# Tuning a nanobody against a bacterial ferredoxin-type domain

The target is a bacterial protein containing a 2Fe-2S ferredoxin-type domain. The binding site is mostly loops, with a short stretch of helix and some strand residues. The binder is a 119-residue nanobody, numbered sequentially along its chain rather than by an antibody scheme.

Target sequence: MTQDNKCKVVFRKDGEKIQLDDIDTGKTLLEIANENDVQIDQACGGNGVCTTCMVKVKSGSENLNEMTEKEEMMGLDPEQPEVRLGCQCIVNGGCCDAEIAF

Starting nanobody: EVQLLESGGGLVQPGGSLRLSCAASGRTSSIAAMAWFRQAPGKERELVSEIHRNGNIFYADSVKGRFTISRDNSKNTLYLQMNSLKPEDTAVYYCNAFSRDYSLYAFYWGQGTLVTVSS

Folding the sequences together gives this model.
Amino acid sequence: MTQDNKCKVVFRKDGEKIQLDDIDTGKTLLEIANENDVQIDQACGGNGVCTTCMVKVKSGSENLNEMTEKEEMMGLDPEQPEVRLGCQCIVNGGCCDAEIAF
Amino acid sequence: EVQLLESGGGLVQPGGSLRLSCAASGRTSSIAAMAWFRQAPGKERELVSEIHRNGNIFYADSVKGRFTISRDNSKNTLYLQMNSLKPEDTAVYYCNAFSRDYSLYAFYWGQGTLVTVSS
Repeated sequence: MTQDNKCKVVFRKDGEKIQLDDIDTGKTLLEIANENDVQIDQACGGNGVCTTCMVKVKSGSENLNEMTEKEEMMGLDPEQPEVRLGCQCIVNGGCCDAEIAF
Repeated sequence: EVQLLESGGGLVQPGGSLRLSCAASGRTSSIAAMAWFRQAPGKERELVSEIHRNGNIFYADSVKGRFTISRDNSKNTLYLQMNSLKPEDTAVYYCNAFSRDYSLYAFYWGQGTLVTVSS
């Protein structure tokens, strides 16, 4: 079984909820959104040098990679891991619930 | 509780220049990044350029080499120098600020300034 290779991702924008089941692990939140037609701004193309892909992780931070150096250089705080850049968050399993900032 | 006020828009001929300003007031110490966005009629808003507190700068490909973003921290003012303007640069330009105080965050928007590039 490949259940360890799958995750569930919920995107929230403007009060709307989009639930995506059975998503392959190892992808960023931005990649997952793009592949599933969830609109999320990505002015820098996912390079971690702009704020347009920012998300607030409502639940499931434990299922994401640790905050990246690019995120810390943007002024995000690794001790406050709910505010992340969507292009830097890799989903490793379980469930992640993320509110899109833009 | 950050207020942003843009100025400097107007009508200019192709090849001309304009300098936009965005004055920030209120809790400006919490601002982690400031940016210029633009929205042309019938188009989606797009990021033009962003400057971060640490000095990092982003430019959209369509404006690289023509536009320069800068910030004067003593005046809490963001600038956009726009050179070699083209008709496709016509848009309402908006100032944006990202504010973060620990786990609280917010984006603030100005009301916009119109730039028209036309002969």

All structures and binding outcomes here are computed, not measured. Each trial mutates the current lead, the best design so far, and is compared with it.

## 1. Phenylalanine 107 to tyrosine

Carrying phenylalanine 107 to tyrosine, the binder is predicted to bind worse than the starting design. Phe107, in CDR3, rests against the target's Thr51, Met54 and Phe102. The added hydroxyl may suit this largely nonpolar patch poorly, but the variant has no reliable pose to check. The mutation is dropped.

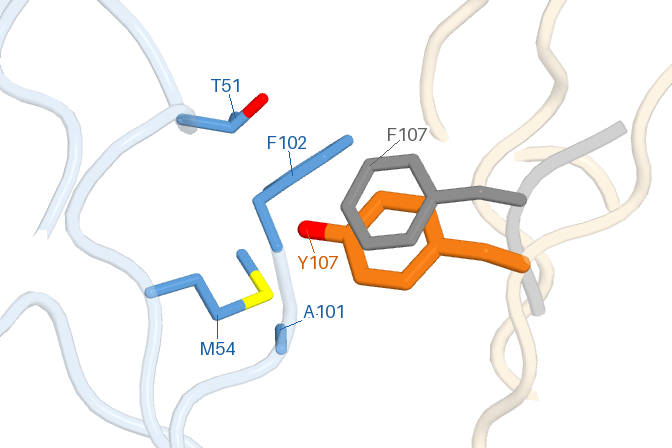
Phenylalanine 107 to tyrosine near target Thr51, Met54 and Phe102, with the old side chain gray, the new one orange and target residues blue. These views use one predicted model apiece and draw its polar contacts as dashes; only those that persist from model to model count as bonds in the text.

## 2. Phenylalanine 58 to histidine, serine 103 to aspartate

Phenylalanine 58 to histidine with serine 103 to aspartate is worth a look, because the pair impairs predicted binding. In CDR2, Phe58 lies against the target's Ala43 and Cys44, while Ser103 in CDR3 only grazes target Gln80 and Glu82. A more polar ring or an acid near Glu82 could be responsible, but the pose is uncertain and the effects cannot be separated. Neither is kept.

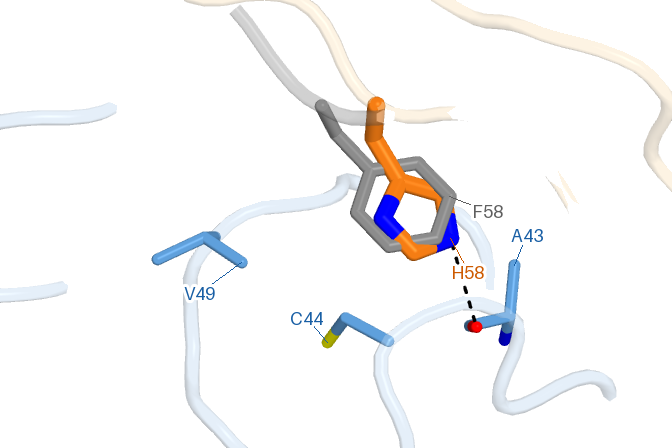
Phenylalanine 58 to histidine beside target Ala43, Cys44 and Val49.

## 3. Phenylalanine 107 to leucine

For phenylalanine 107 to leucine, the predicted affinity is an improvement over the current lead. Leucine keeps the contact with target Phe102 and trades Thr51 and Met54 for Ala101, while the binder's Arg100 gains a contact with target Asp77. A smaller hydrophobic side chain may fit more comfortably here. This variant becomes the current lead.

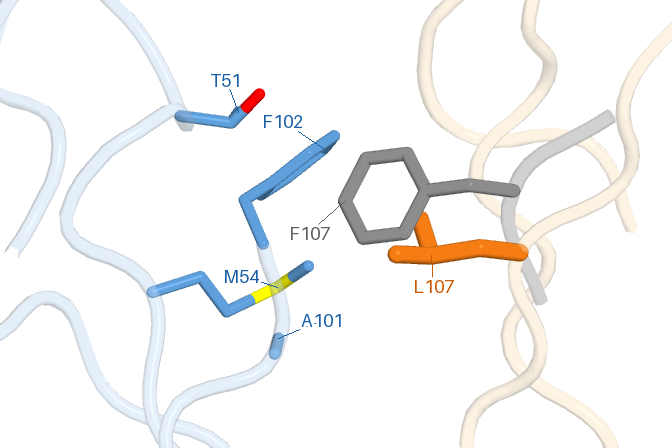
Phenylalanine 107 to leucine among target Thr51, Met54, Ala101 and Phe102.

## 4. Phenylalanine 98 to alanine

With phenylalanine 98 to alanine, the binder is expected to bind far worse than the current lead. This CDR3 ring covers the target's Met54, Leu76 and Val83. A methyl group probably leaves that hydrophobic surface unfilled, and the model finds no dependable pose. Phe98 stays.

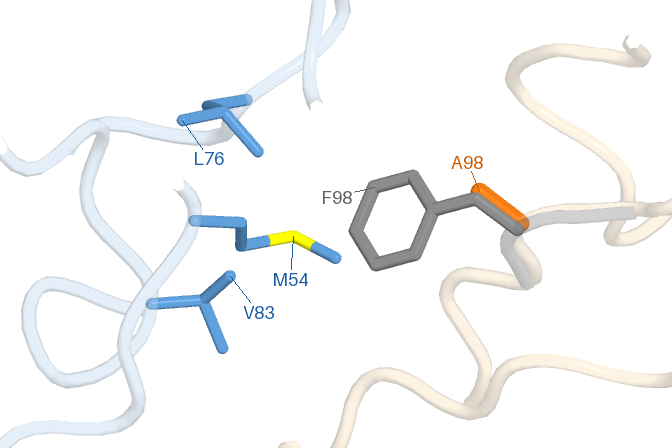
Phenylalanine 98 to alanine, overlaid on the earlier design's pose, with target Met54, Leu76 and Val83.

## 5. Alanine 33 to phenylalanine

Alanine 33 to phenylalanine deserves a look, because it improves predicted binding. Ala33, in CDR1, has no consistent contact with the target, whereas the ring reaches target Thr51 and Met54, plausibly filling vacant space. The binder's Ala32 also meets target Gly75, though Arg100 loses its contact with Asp77. The mutation joins the current lead.

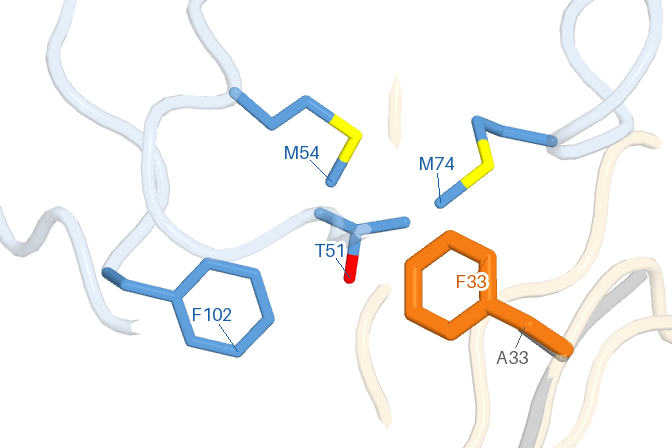
Alanine 33 to phenylalanine near target Thr51, Met54, Met74 and Phe102.

## 6. Arginine 100 to glycine

For arginine 100 to glycine, the prediction shows no real departure from the current lead. Arg100, in CDR3, hydrogen-bonds to the backbone of target Gly75 and, through its own backbone, to Gln80. Glycine makes no lasting contact. The binder's Tyr102 picks up target Gln80, while Tyr105 loses Lys56 and Ala101. The arginine's bonds seem dispensable, but the lead is unchanged.

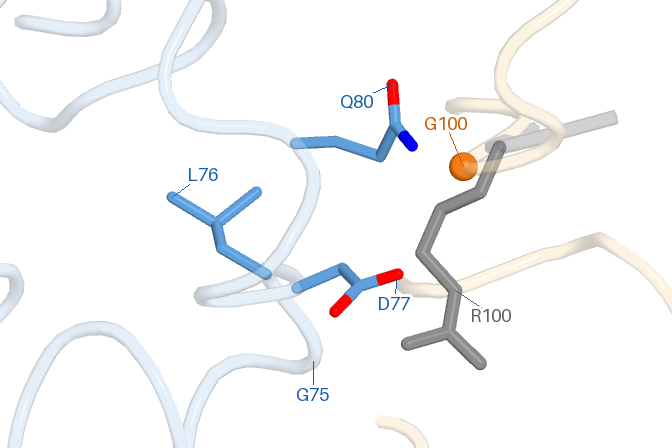
Arginine 100 to glycine beside target Gly75, Leu76, Asp77 and Gln80.

## 7. Alanine 32 to valine, asparagine 54 to tyrosine

Carrying alanine 32 to valine and asparagine 54 to tyrosine, the binder is predicted to bind better than the current lead. Val32, in CDR1, touches target Gly75 as alanine did. In CDR2, Asn54's hydrogen bond to the target's Met73 backbone gives way to Tyr54 lying against Gly75, and several CDR3 contacts shift.

Glycine leaves its backbone exposed, so larger side chains may cover it better. Neither mutation can take the credit alone, and both are carried forward.

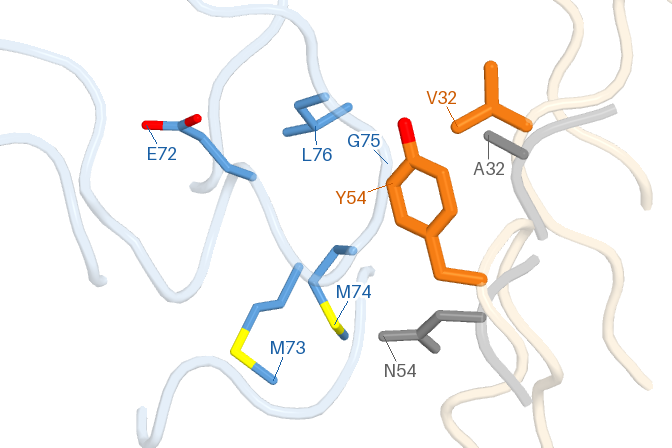
Alanine 32 to valine and asparagine 54 to tyrosine along target Glu72 to Leu76.

## 8. Glutamate 50 to serine, leucine 107 to isoleucine

Glutamate 50 to serine with leucine 107 to isoleucine merits attention, because the pair severely impairs predicted binding. Glu50, in CDR2, touches target Cys50 and hydrogen-bonds to both the side chain and backbone of Thr51. Serine is probably too short to do the same. Leu107 now meets target Met54, Ala101 and Phe102, where isoleucine's earlier branch could fit differently. No convincing pose emerges, either mutation could be responsible, and both are dropped.

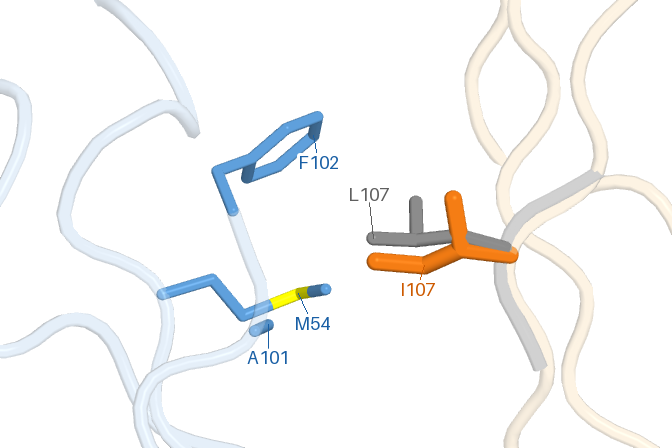
Leucine 107 to isoleucine, overlaid on the earlier design's pose, with target Met54, Ala101 and Phe102.

## 9. Leucine 107 to phenylalanine

For leucine 107 to phenylalanine, the predicted affinity is a decline from the current lead. Both side chains touch target Met54, Ala101 and Phe102, so the contacts do not explain the difference. The result does agree with trial 3, and Leu107 stays.

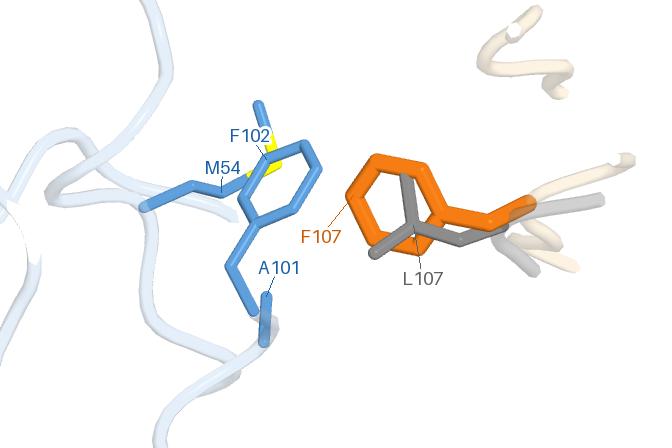
Leucine 107 to phenylalanine against target Met54, Ala101 and Phe102.

## 10. Tyrosine 105 to asparagine

With tyrosine 105 to asparagine, the binder is expected to bind much like the current lead. Tyr105, in CDR3, lies against the target's Lys56, Glu82 and Val83. Asparagine still touches Val83, hydrogen-bonds to Glu82 and bonds through its backbone to Lys56. These polar contacts may make up for the ring. The lead keeps tyrosine.

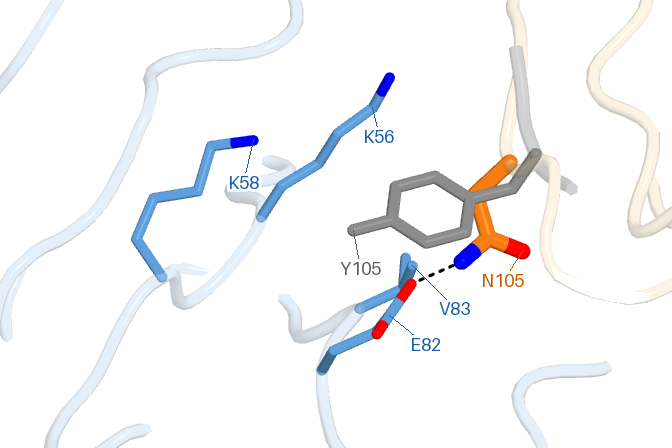
Tyrosine 105 to asparagine near target Lys56, Lys58, Glu82 and Val83.

## 11. Tyrosine 54 to phenylalanine

Tyrosine 54 to phenylalanine is worth a look, because it hardly moves predicted binding. The ring stays on target Gly75 and also touches Met73, suggesting that the hydroxyl contributes little. Tyr54 remains.

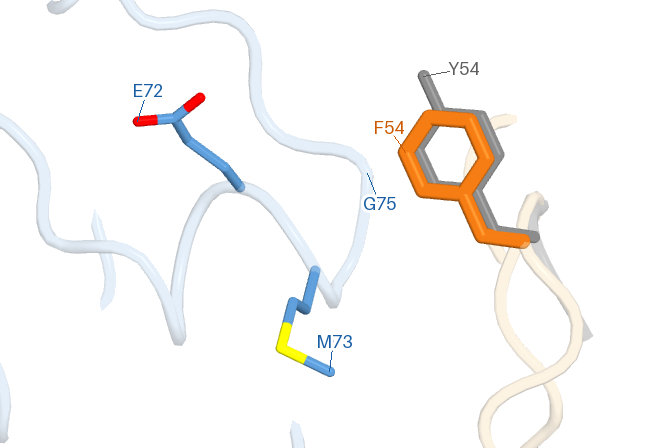
Tyrosine 54 to phenylalanine beside target Glu72, Met73 and Gly75.

## 12. Tyrosine 105 to aspartate

For tyrosine 105 to aspartate, the predicted affinity is about level with the current lead. Like asparagine, aspartate touches target Val83 and makes a backbone hydrogen bond to Lys56. The binder's Arg100 also reaches Val83. The new negative charge sits close to target Glu82 without evident cost, perhaps because water screens it. The mutation is not adopted.

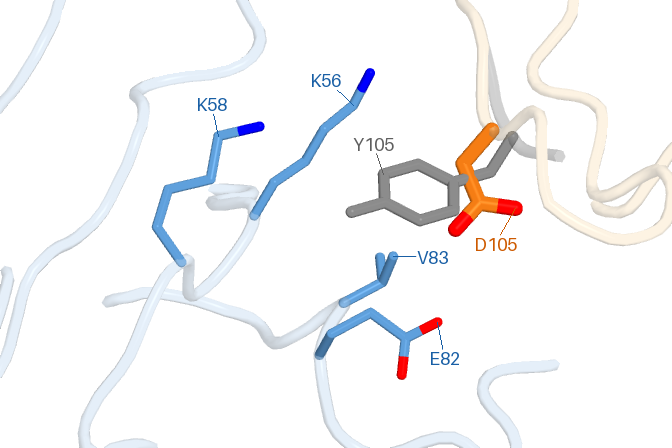
Tyrosine 105 to aspartate near target Lys56, Lys58, Glu82 and Val83.

## 13. Tyrosine 54 to isoleucine

Carrying tyrosine 54 to isoleucine, the binder is predicted to bind worse than the current lead. Isoleucine touches target Met73 but leaves Gly75, even as the binder's Tyr105 gains a hydrogen bond to Glu82. Since tyrosine and phenylalanine both reach Gly75, a flat ring over that backbone may be what counts. Tyr54 stays.

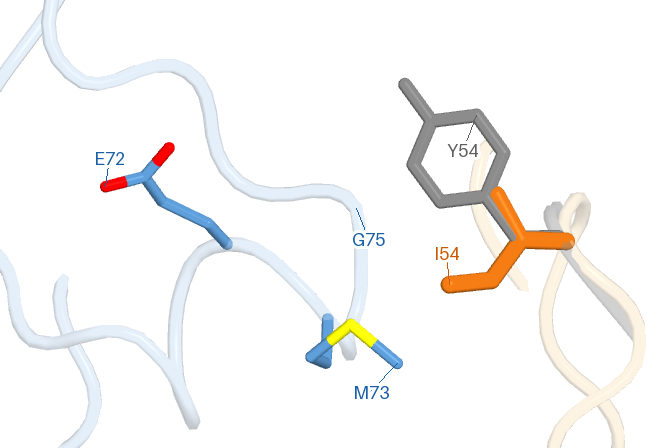
Tyrosine 54 to isoleucine beside target Glu72, Met73 and Gly75.

## 14. Tyrosine 105 to glutamate

Tyrosine 105 to glutamate deserves a look, because it leaves predicted binding about the same. In place of the ring's packing, it repeats aspartate's pattern: a backbone bond to target Lys56, contact with Val83 and a like charge near Glu82. The position appears permissive, perhaps because a backbone bond needs no particular side chain. The lead is unchanged.

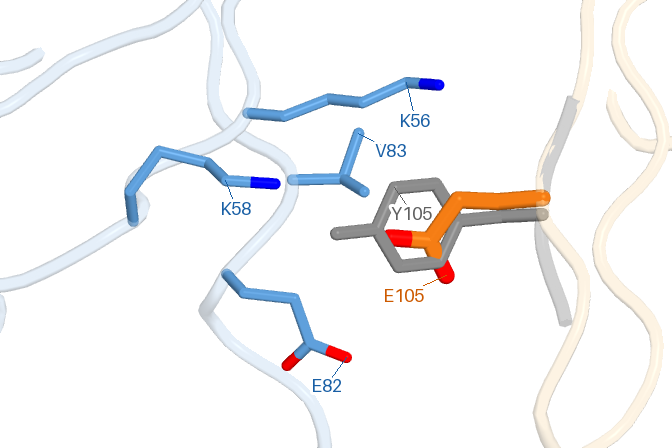
Tyrosine 105 to glutamate near target Lys56, Lys58, Glu82 and Val83.

## 15. Phenylalanine 98 to methionine

For phenylalanine 98 to methionine, the prediction shows little change from the current lead. Methionine preserves the contacts with target Met54 and Val83. Elsewhere, the binder's Tyr54 gains target Met73, Tyr105 bonds to the Asp77 backbone, and Leu107 loses Met54. Set beside the alanine result, this suggests that hydrophobic bulk matters more than aromaticity here. Phe98 is retained.

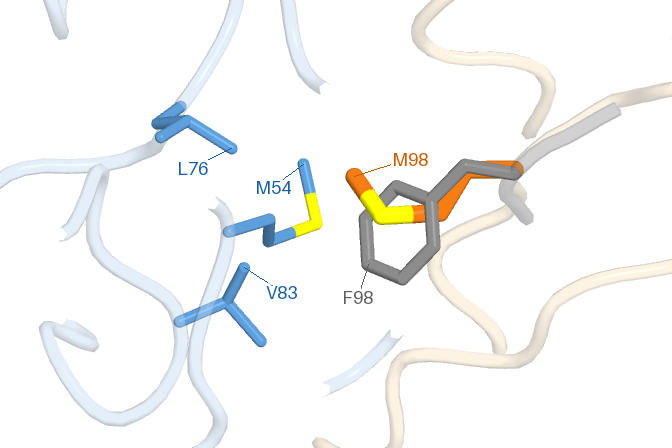
Phenylalanine 98 to methionine with target Met54, Leu76 and Val83.

## 16. Phenylalanine 58 to isoleucine

With phenylalanine 58 to isoleucine, the binder is expected to bind far worse than the current lead. Phe58 now spans the target's Ala43, Cys44, Val49 and Cys50. Isoleucine loses Cys44 and only brushes the others. The binder's Phe37 and Phe98 also lose target Thr52 and Val83, respectively, and Arg100 changes partners. This loop seems to need a broad nonpolar ring, which is consistent with trial 2. The mutation is dropped.

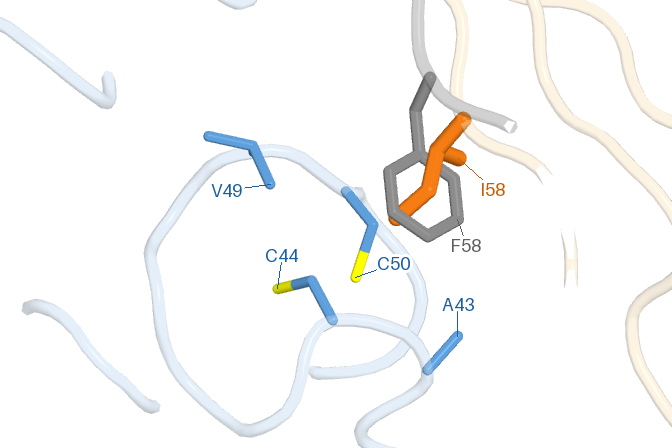
Phenylalanine 58 to isoleucine against target Ala43, Cys44, Val49 and Cys50.

## The resulting design

The best design comes from trial 7 and combines alanine 32 to valine, alanine 33 to phenylalanine, asparagine 54 to tyrosine and phenylalanine 107 to leucine. It is predicted to bind far better than the start, with moderate confidence in the modelled interface.

Final nanobody: EVQLLESGGGLVQPGGSLRLSCAASGRTSSIVFMAWFRQAPGKERELVSEIHRYGNIFYADSVKGRFTISRDNSKNTLYLQMNSLKPEDTAVYYCNAFSRDYSLYALYWGQGTLVTVSS

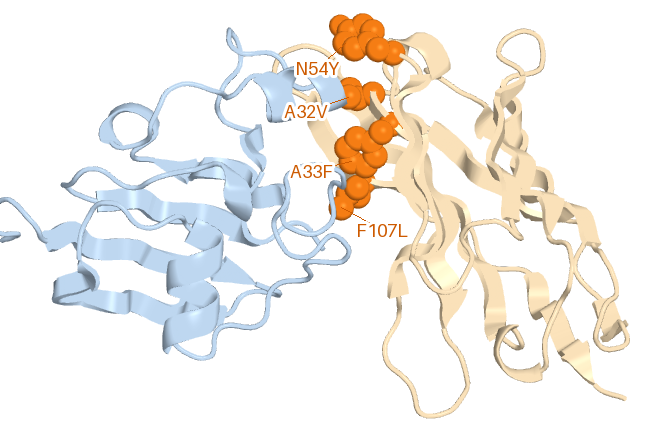
The final complex, with the target pale blue, the binder pale orange and side chains that differ from the start as orange spheres.

## What this target wants

The predictions favor hydrophobic cover around target Met54: phenylalanine at binder position 33, phenylalanine or methionine at 98, and leucine at 107. They also favor Phe58 on the target's cysteine-bearing loop and an aromatic ring at 54 over target Gly75, alongside Val32, whose own contribution is unknown.

The binder's Glu50 looks worth preserving for its hydrogen bonds to target Thr51, although it is never mutated alone. Framework residues Phe37, Leu47 and Trp109 add untested packing. Positions 100 and 105 tolerate the replacements tried, without predicted gain.

The predictions argue against alanine at 98, phenylalanine or tyrosine at 107, and isoleucine at 54 or 58. On this surface, a hydrophobic side chain also appears to need the size and shape that suit its position.